The target is a lipoprotein from Saccharopolyspora.

Target sequence: MANFDPCTALSAEQLQAQGVEAPGAPVDQGVGEVGCDFDSEDLVLTLLKADGRDLSYWEGRRNNFDKFENNQVASRRGISGVAAGGMGQGVCRQIVEAGGGSVIAQVTYSSDQIQGNDPCAKALEIAQQIEPKLPK

Starting minibinder: MKFLEIKTFRKPLPNGRLRITFYIYFINEDGERRRFSMPFLLKDNTAETIEYAENFALNHLRSIQ

Computed backbone of the complex, before any changes:
């Protein structure tokens, strides 16, 4: 995944269509995930790459999630997940298999924007837009 | 993992809202000092709202480790 940059994966037009602002701010989460935060008044989008954390890594942590649903993003295997204690709190991550690891679209809605917004559906939609940029 | 400390970066927003990032410092299973971060957009800056988000971030870190 050396050629994949979470900060430039989406154009400014794509970010605006998803309701967040360009440019993003780089993040290093220190837990094997690096990426970019994109803000708005309503949500934070965090795009991450996790080299070496393939779907077996996440499957081994299934019991740490209140929601753990296998799905697909185009032809790639994926997981829609909500960490334990997080259901209904406006946070969800869509995990996508890529380049021997994974890429993650994480949506965090503002605490006053939870009603009427599905963070898992939003994360999936964003992951579908980044998929063409992901390594095989 | 062994918890060390939490630091924050805070950006006040209009209408009393708060953009906050929690930085959680810990020692992983390999004995390495690491930092995890998680952002939130909060409806207010009260201690109760911030404490809830802090606990959420801690639980999230535990879930992905």
């Amino acid at each position: 995944m050396a050629n994949f940059d979470p900060c430039t994966a989406l154009s400014a037009e794509q970010l605006q269509a998803q309701g967040v602002e360009a440019p993003g701010a780089p993040v290093d989460q220190g837990v094997g995930e690096v990426g970019c935060d994109f803000d708005s008044e309503d949500l934070v989008l965090t795009l991450l790459k996790a080299d070496g954390r393939d779907l077996s890594y996440w499957e081994g942590r299934r019991n740490n999630f209140d929601k753990f649903e296998n799905n697909q993003v185009a032809s790639r295997r994926g997981i829609s997940g909500v960490a334990a204690g997080g259901m209904g709190q406006g946070v969800c991550r869509q995990i996508v298999e890529a380049g021997g690891g994974s890429v993650i679209a994480q949506v965090t809605y503002s605490s006053d924007q939870i009603q009427g917004n599905d963070p898992c559906a939003k994360a999936l939609e964003i992951a579908q837009q980044i998929e063409p940029k992901l390594p095989k | 993992m062994k918890f060390l400390e939490i630091k924050t970066f805070r950006k006040p927003l209009p209408n009393g809202r708060l953009r906050i990032t929690f930085y959680i410092y810990f020692i992983n299973e390999d004995g390495e000092r690491r930092r995890f971060s998680m952002p939130f957009l909060l409806k207010d800056n009260t201690a109760e709202t911030i404490e809830y988000a802090e606990n959420f971030a801690l639980n999230h870190l535990r879930s992905i480790q």

Every structure and binding outcome here is computed, and none has been tested in the laboratory.

## Mutant 1

Q: What happens when the binder changes phenylalanine 40 to tyrosine, lysine 43 to tyrosine and histidine 60 to phenylalanine? Phe40 grazes the target's Thr108, Lys43 meets its Ser111 and Asp112, and helical His60 rests on its Ala83 and hydrogen-bonds to its Gln106.

A: Predicted binding is weaker, with no reliable docked structure. Phenylalanine cannot make histidine's side-chain hydrogen bond, but any of the edits could be responsible.

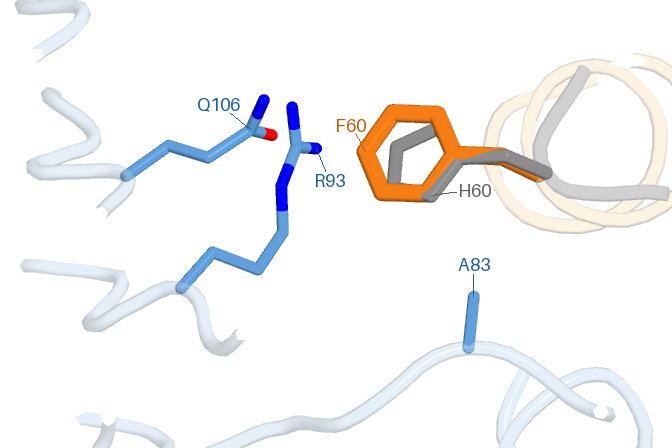
Histidine 60 to phenylalanine near the target's Ala83, Arg93 and Gln106, with the old side chain gray, the new one orange and target residues blue. Only one of the repeated predictions is pictured each time, with dashes for its possible hydrogen bonds; the text counts only contacts that most of the models share.

## Mutant 2

Q: How does the binder fare with arginine 17 to isoleucine, phenylalanine 26 to leucine and arginine 34 to phenylalanine? These strand residues respectively touch the target's Glu41 backbone, Val31 and Gly30.

A: The set is expected to reduce affinity, and its placement is uncertain. Removing positive charges may be costly against this acidic target.

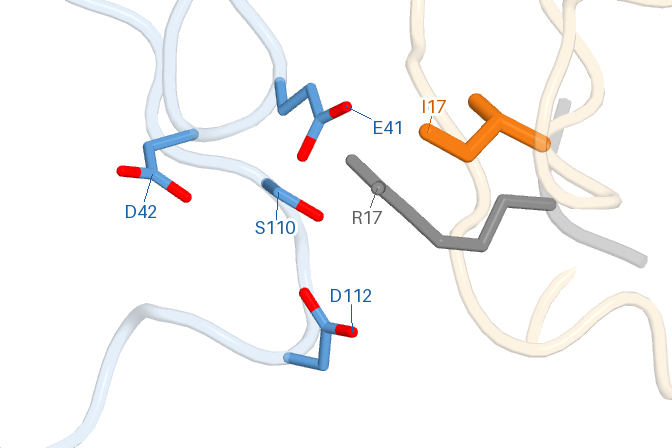
Arginine 17 to isoleucine, overlaid on the earlier pose, near the target's Glu41, Asp42, Ser110 and Asp112.

## Mutant 3

Q: The binder's Phe36, on its third strand, lies against the target's Gln29 and Val31. What does phenylalanine 36 to glutamine do?

A: Predicted binding is reduced, and no dependable complex emerges. A polar amide probably covers that patch less well than an aromatic ring.

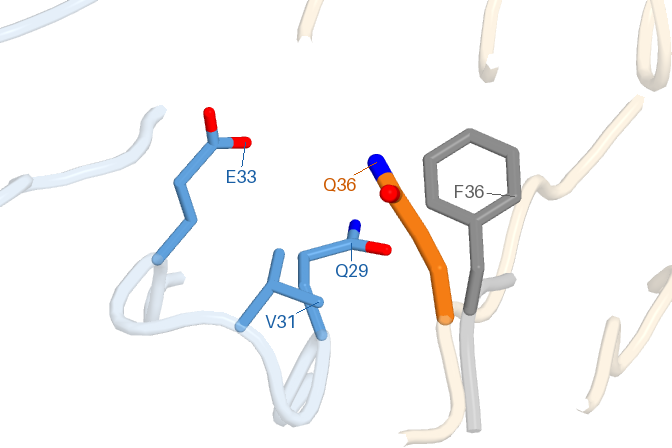
Phenylalanine 36 to glutamine beside the target's Gln29, Val31 and Glu33.

## Mutant 4

Q: What follows from arginine 17 to lysine, histidine 60 to leucine, arginine 62 to leucine and serine 63 to glutamine? Binder Arg17 bonds to the target's Glu41, His60 meets its Ala83 and Gln106, Arg62 brushes its Asn64, and Ser63 bonds to Asn64 and touches Ala83.

A: Predicted binding is weaker, without a trustworthy pose. The altered helix may fit less well, though no edit is isolated.

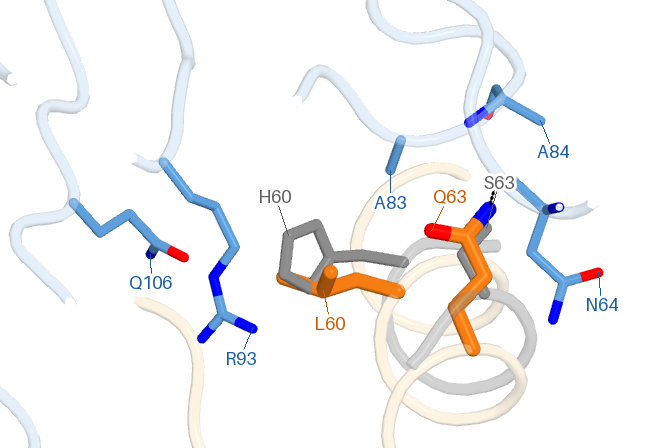
Serine 63 to glutamine and histidine 60 to leucine near the target's Asn64, Ala83 and Gln106.

## Mutant 5

Q: What about arginine 19 to proline, phenylalanine 40 to tyrosine, histidine 60 to phenylalanine and glutamine 65 to lysine? Binder Arg19 forms a salt bridge with the target's Asp39, Phe40 skims its Thr108, His60 meets its Ala83 and Gln106, and terminal Gln65 contacts its Val31 and Arg61.

A: Predicted binding is much weaker, and the binder cannot be placed reliably. Proline is one suspect, since it removes the charge and tends to disrupt strands.

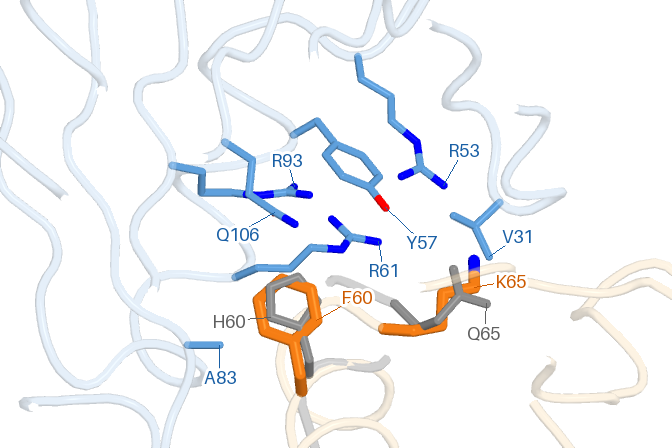
Histidine 60 to phenylalanine and glutamine 65 to lysine, overlaid on the earlier pose, near the target's Val31, Arg61 and Gln106.

## Mutant 6

Q: How do arginine 19 to lysine, leucine 42 to glutamate and isoleucine 64 to leucine combine? Binder Arg19 pairs with the target's Asp39, Leu42 grazes its Ser111, and Ile64 touches its Trp58 and bonds through the backbone to its Tyr57.

A: They are expected to reduce affinity, leaving the docking uncertain. The new glutamate might be repelled by nearby target acids.

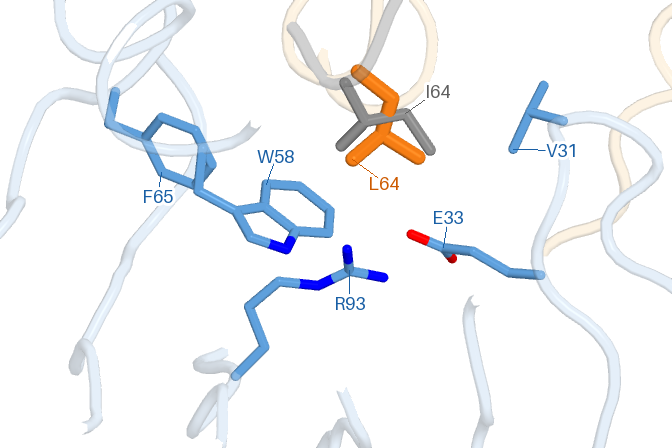
Isoleucine 64 to leucine near the target's Val31, Glu33 and Trp58.

## Mutant 7

Q: What does isoleucine 64 to leucine do alone, where the end of the binder's helix meets the target's Tyr57 and Trp58?

A: Predicted binding is reduced, with no credible pose. Moving a side-chain branch is enough to matter here, for reasons the contacts do not reveal.

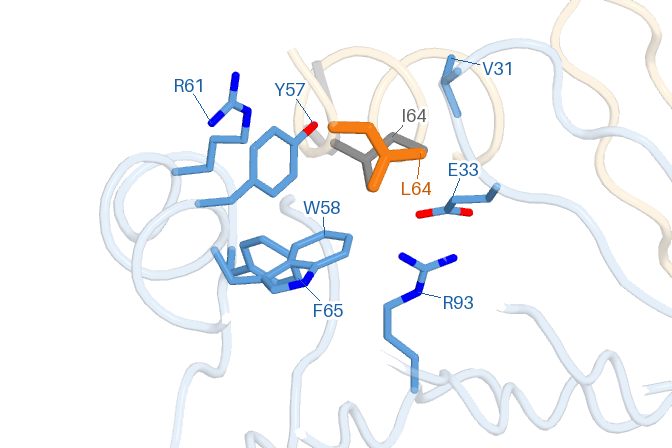
Isoleucine 64 to leucine beside the target's Val31, Tyr57 and Trp58.

## Mutant 8

Q: What comes of proline 39 to leucine, leucine 41 to tryptophan and lysine 43 to threonine? Binder Pro39 touches the target's Val44. Leu41 nestles against its Leu43, Val44 and Ser110 and pairs backbones with its Ser111, while Lys43 meets Ser111 and Asp112.

A: Predicted binding is weaker and the arrangement unresolved. Tryptophan may be too bulky, although the other edits could contribute.

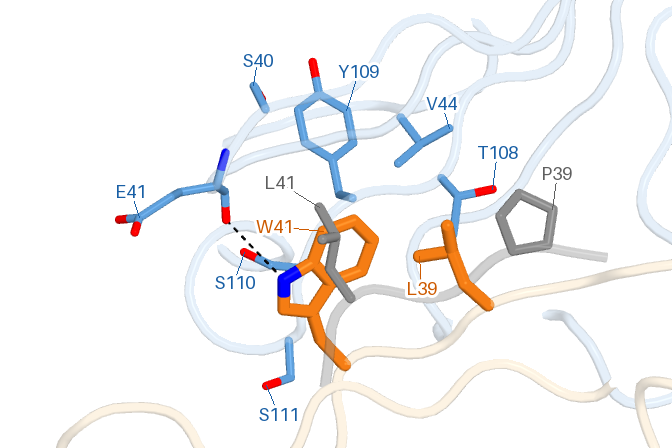
Leucine 41 to tryptophan and proline 39 to leucine near the target's Val44, Thr108 and Ser110.

## Mutant 9

Q: What if the binder takes arginine 17 to isoleucine, leucine 41 to glutamine, phenylalanine 56 to tryptophan and serine 63 to arginine? Arg17 bonds to the target's Glu41, Leu41 sits by its Leu43 and Val44, Phe56 covers its Gly86, Gln89 and Val91, and Ser63 meets its Asn64 and Ala83.

A: This mutant is expected to reduce affinity and has no convincing pose. Lost hydrophobic packing and a crowded helix are both plausible causes.

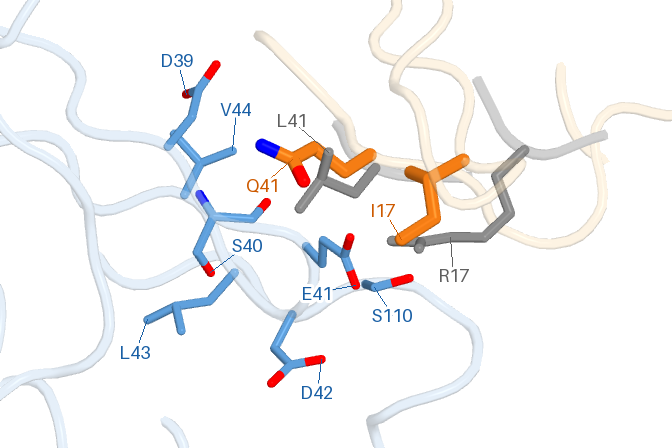
Leucine 41 to glutamine and arginine 17 to isoleucine, overlaid on the earlier pose, near the target's Glu41, Leu43 and Val44.

## Mutant 10

Q: The binder's Pro39 rests on the target's Val44 from the third strand. What does proline 39 to threonine do?

A: Predicted binding is improved, and this mutant becomes the incumbent. Thr39 only brushes the target's Asp37, Val44 and Thr108. Binder Ile41's future position, still Leu41, gains contact with target Asp42 and a backbone bond to Ser110, while binder Phe36 leaves target Val31. Threonine suits strands and probably lets this one settle better.

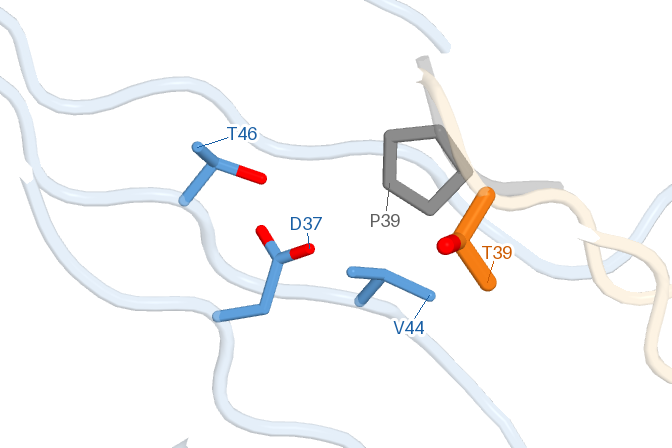
Proline 39 to threonine beside the target's Asp37, Val44 and Thr46.

## Mutant 11

Q: With Thr39 in place, what does arginine 34 to phenylalanine do? The binder's arginine lies against the target's Gly30.

A: Predicted binding is far weaker, and no reliable complex forms. A rigid, nonpolar ring apparently suits this loop contact poorly.

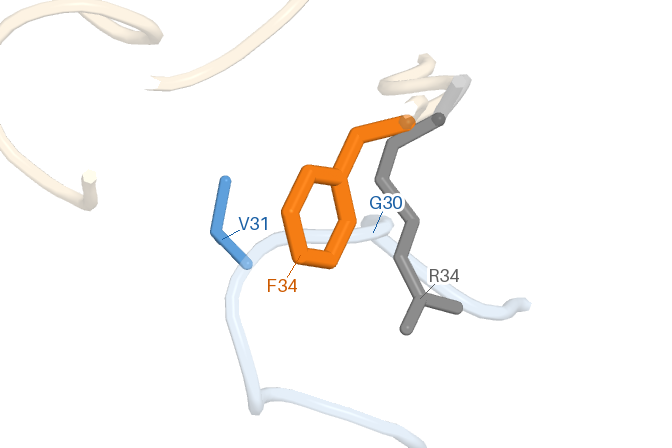
Arginine 34 to phenylalanine, overlaid on the earlier pose, beside the target's Gly30 and Val31.

## Mutant 12

Q: How does isoleucine 64 to leucine behave in the incumbent? Binder Ile64 now touches the target's Val31 and Trp58 and bonds to its Arg53 and Tyr57.

A: Predicted binding is reduced. Leu64 adds the target's Glu33 but loses Arg53. Binder Ser63 drops its bond to the target's Asn64 backbone, and binder Gln65 leaves target Val31, suggesting that the helix end shifts.

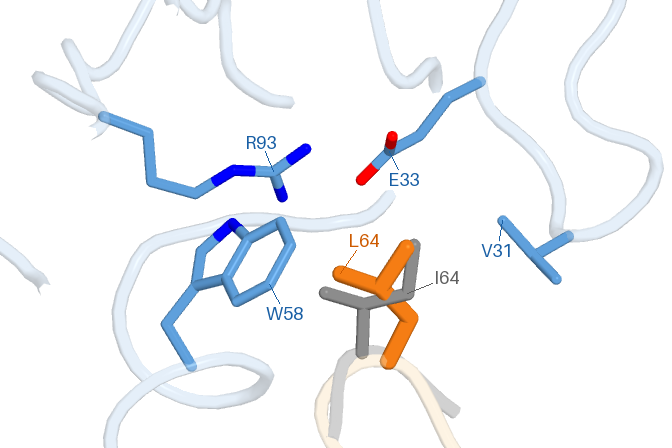
Isoleucine 64 to leucine near the target's Val31, Glu33, Trp58 and Arg93.

## Mutant 13

Q: What results from arginine 17 to glutamine, phenylalanine 26 to asparagine and leucine 41 to glutamate? Binder Arg17 forms a salt bridge with the target's Glu41, Phe26 covers its Val31, and Leu41 contacts its Asp42, Leu43, Val44, Ser110 and Ser111.

A: The edits are expected to reduce affinity sharply, and the pose is unreliable. Together they remove a positive charge, strip hydrophobic surface and put an acid near target acids, all plausible penalties.

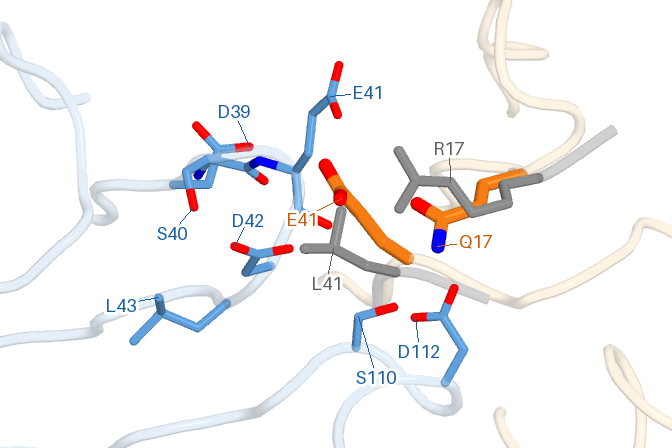
Leucine 41 to glutamate and arginine 17 to glutamine, overlaid on the earlier pose, near the target's Glu41, Asp42 and Leu43.

## Mutant 14

Q: What about arginine 34 to glutamine, where the binder touches the target's Gly30?

A: Predicted binding is stronger, so Gln34 joins Thr39 in the incumbent. It merely grazes the target's Val31, but its neighbors rearrange. Binder Arg35 trades target Gly30 for the Asp28 backbone, Phe36 regains target Val31, and Ser37 pairs backbones with target Gln29. Binder Leu41 loses its recently gained contacts. A smaller polar side chain may let the strand align better.

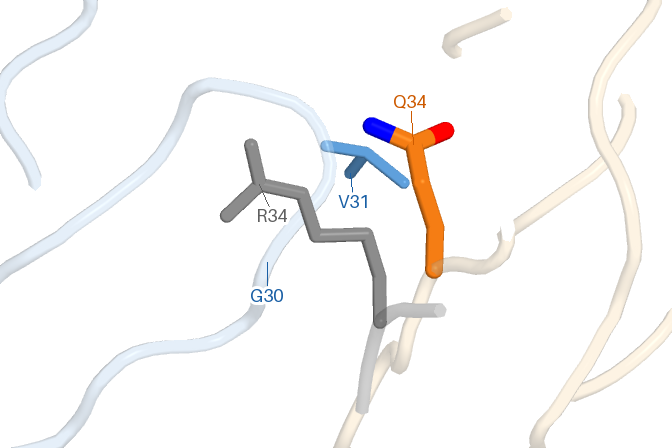
Arginine 34 to glutamine beside the target's Gly30 and Val31.

## Mutant 15

Q: How do glutamine 34 to arginine, leucine 41 to isoleucine and histidine 60 to valine fare? Binder Gln34 skims the target's Val31, Leu41 meets its Leu43, Val44, Ser110 and Ser111, and His60 touches its Ala83 and bonds to its Arg93 and Gln106.

A: Predicted binding is greatly reduced. Binder Val60 makes neither hydrogen bond, Ile41 loses target Leu43, and Arg34 brushes target Gly30. The strand's new bonds to target Asp28 and Gln29 also vanish. The lost polar contacts may explain the drop.

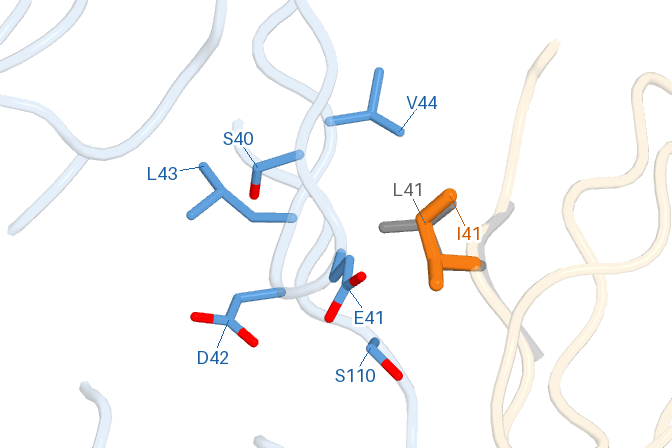
Leucine 41 to isoleucine near the target's Leu43, Val44 and Ser110.

## Mutant 16

Q: What happens with leucine 41 to isoleucine, phenylalanine 56 to leucine and asparagine 59 to isoleucine? Binder Leu41 lies by the target's Leu43, Val44, Ser110 and Ser111. On the helix, Phe56 covers its Gly86, Gln89 and Val91, and Asn59 grazes its Ala84.

A: The trio is expected to enhance affinity and is carried forward. Ile41 meets the target's Asp39, Val44 and Ser110, Leu56 keeps its Gln89, and Ile59 reaches its Ala83 and Gly85. Binder Met38 gains target Val91, while Arg19 and Thr39 engage target Asp37. Better hydrophobic fit may outweigh contacts lost by binder Lys43, His60 and Ser63, but the credit cannot be divided.

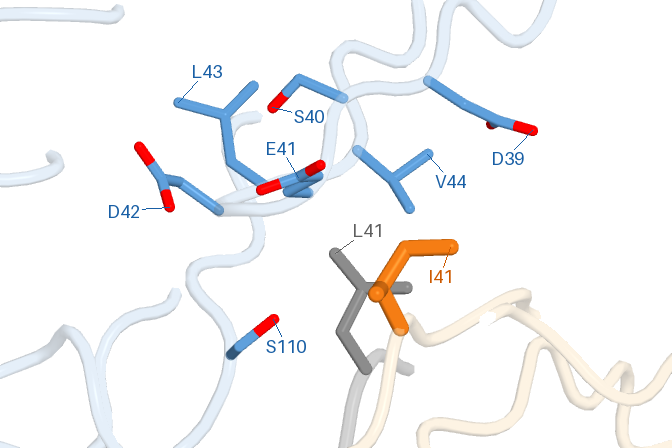
Leucine 41 to isoleucine near the target's Asp39, Val44 and Ser110.

## Mutant 17

Q: What do arginine 17 to lysine, arginine 19 to lysine, glutamate 54 to lysine and isoleucine 64 to leucine do? Binder Arg17 engages the target's Glu41, Ser110 and Asp112, Arg19 its Asp37 and Asp39, and Ile64 its Val31 and Tyr57. Helical Glu54 has no lasting contact.

A: Predicted binding is improved, and the incumbent takes all four. Lys17 keeps the same partners, Lys19 retains only target Asp39, and Leu64 touches target Val31, Glu33 and Trp58. Lys54 makes no steady contact, though its charge may help at a distance. Leu64 alone weakened predicted binding, so it may depend on its new surroundings or simply be carried by the other edits.

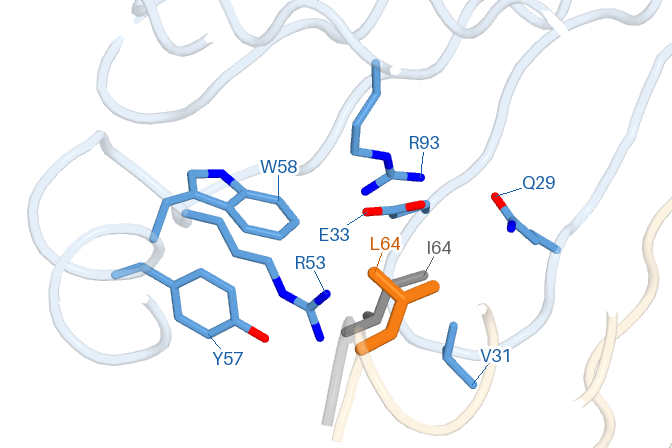
Isoleucine 64 to leucine near the target's Val31, Glu33, Tyr57 and Trp58.

## Mutant 18

Q: What follows from phenylalanine 9 to glutamate, asparagine 15 to arginine and glutamine 34 to arginine? The binder's Phe9, on the first strand, and Asn15, in a loop, have no steady contacts. Gln34 skims the target's Gly30 and Val31.

A: Predicted binding is essentially unchanged, and the incumbent stays. Glu9 remains uninvolved, Arg34 brushes target Gly30, and Arg15 forms a salt bridge with target Glu41. That gain may be offset by lost strand bonds to target Asp28 and Gln29.

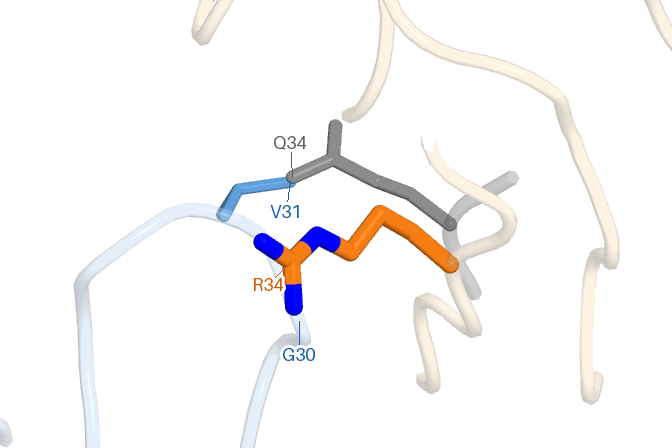
Glutamine 34 to arginine beside the target's Gly30 and Val31.

## Mutant 19

Q: The binder's Ser37 pairs backbones with the target's Gln29. What does serine 37 to proline do?

A: Predicted binding stays about level, and the edit is not kept. Pro37 lies against target Asp28 and Gln29, perhaps compensating for the missing backbone bond. Binder Phe26 loses target Val31, and Arg35 its bond to target Asp28.

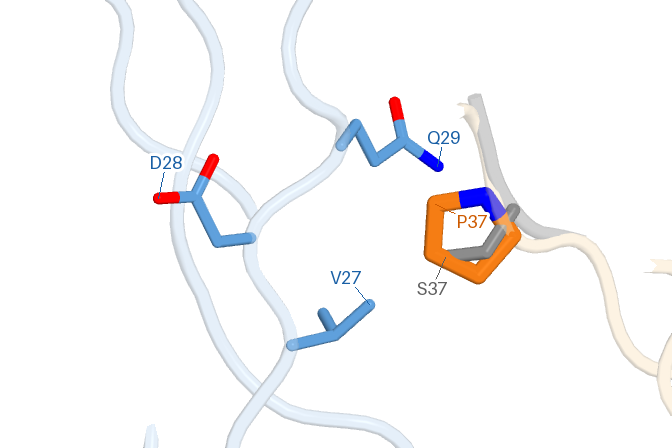
Serine 37 to proline beside the target's Val27, Asp28 and Gln29.

## What the predictions favor

The best design is mutant 17, with a confidently modelled interface and far stronger predicted binding than the start.

Final sequence: MKFLEIKTFRKPLPNGKLKITFYIYFINEDGERQRFSMTFILKDNTAETIEYAKNLALIHLRSLQ

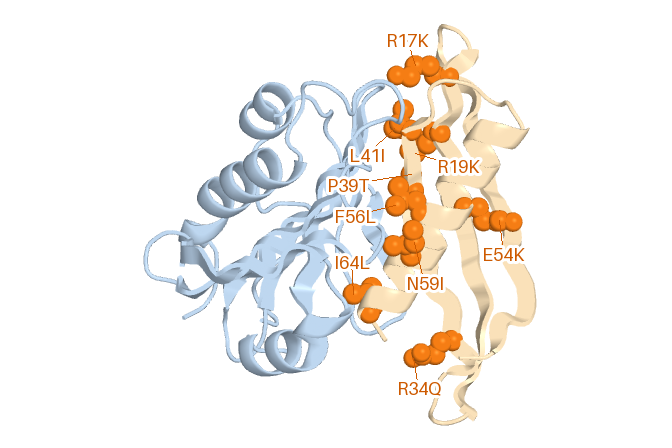
The whole final complex, with the target pale blue, the binder pale orange and side chains that differ from the start as orange spheres.

The predictions favor a binder strand that hydrogen-bonds to the target's Asp28 and Gln29 at one end and its Ser110 and Ser111 at the other. The clearest single gains come from binder Gln34 and Thr39, which scarcely touch the target and probably help their neighbors align.

Hydrophobic side chains supply the packing: binder Phe26 and Phe36 on target Val31, Ile41 on Val44, Met38 and Leu56 on Val91, Ile59 on Gly85, and an aliphatic residue at 64 on Trp58. Positive residues at binder positions 17 and 19 complement target Asp112 and Asp39, while binder Tyr52 and Ser63 bond to target Gln89 and Asn64.

On the binder, the predictions argue against phenylalanine at 34, glutamine at 36 and leucine at 64 as a lone edit. Less certainly, because these changes come only in combinations, they disfavor proline at 19, bulky or polar residues at 41, uncharged residues at 17 and nonpolar replacements for His60.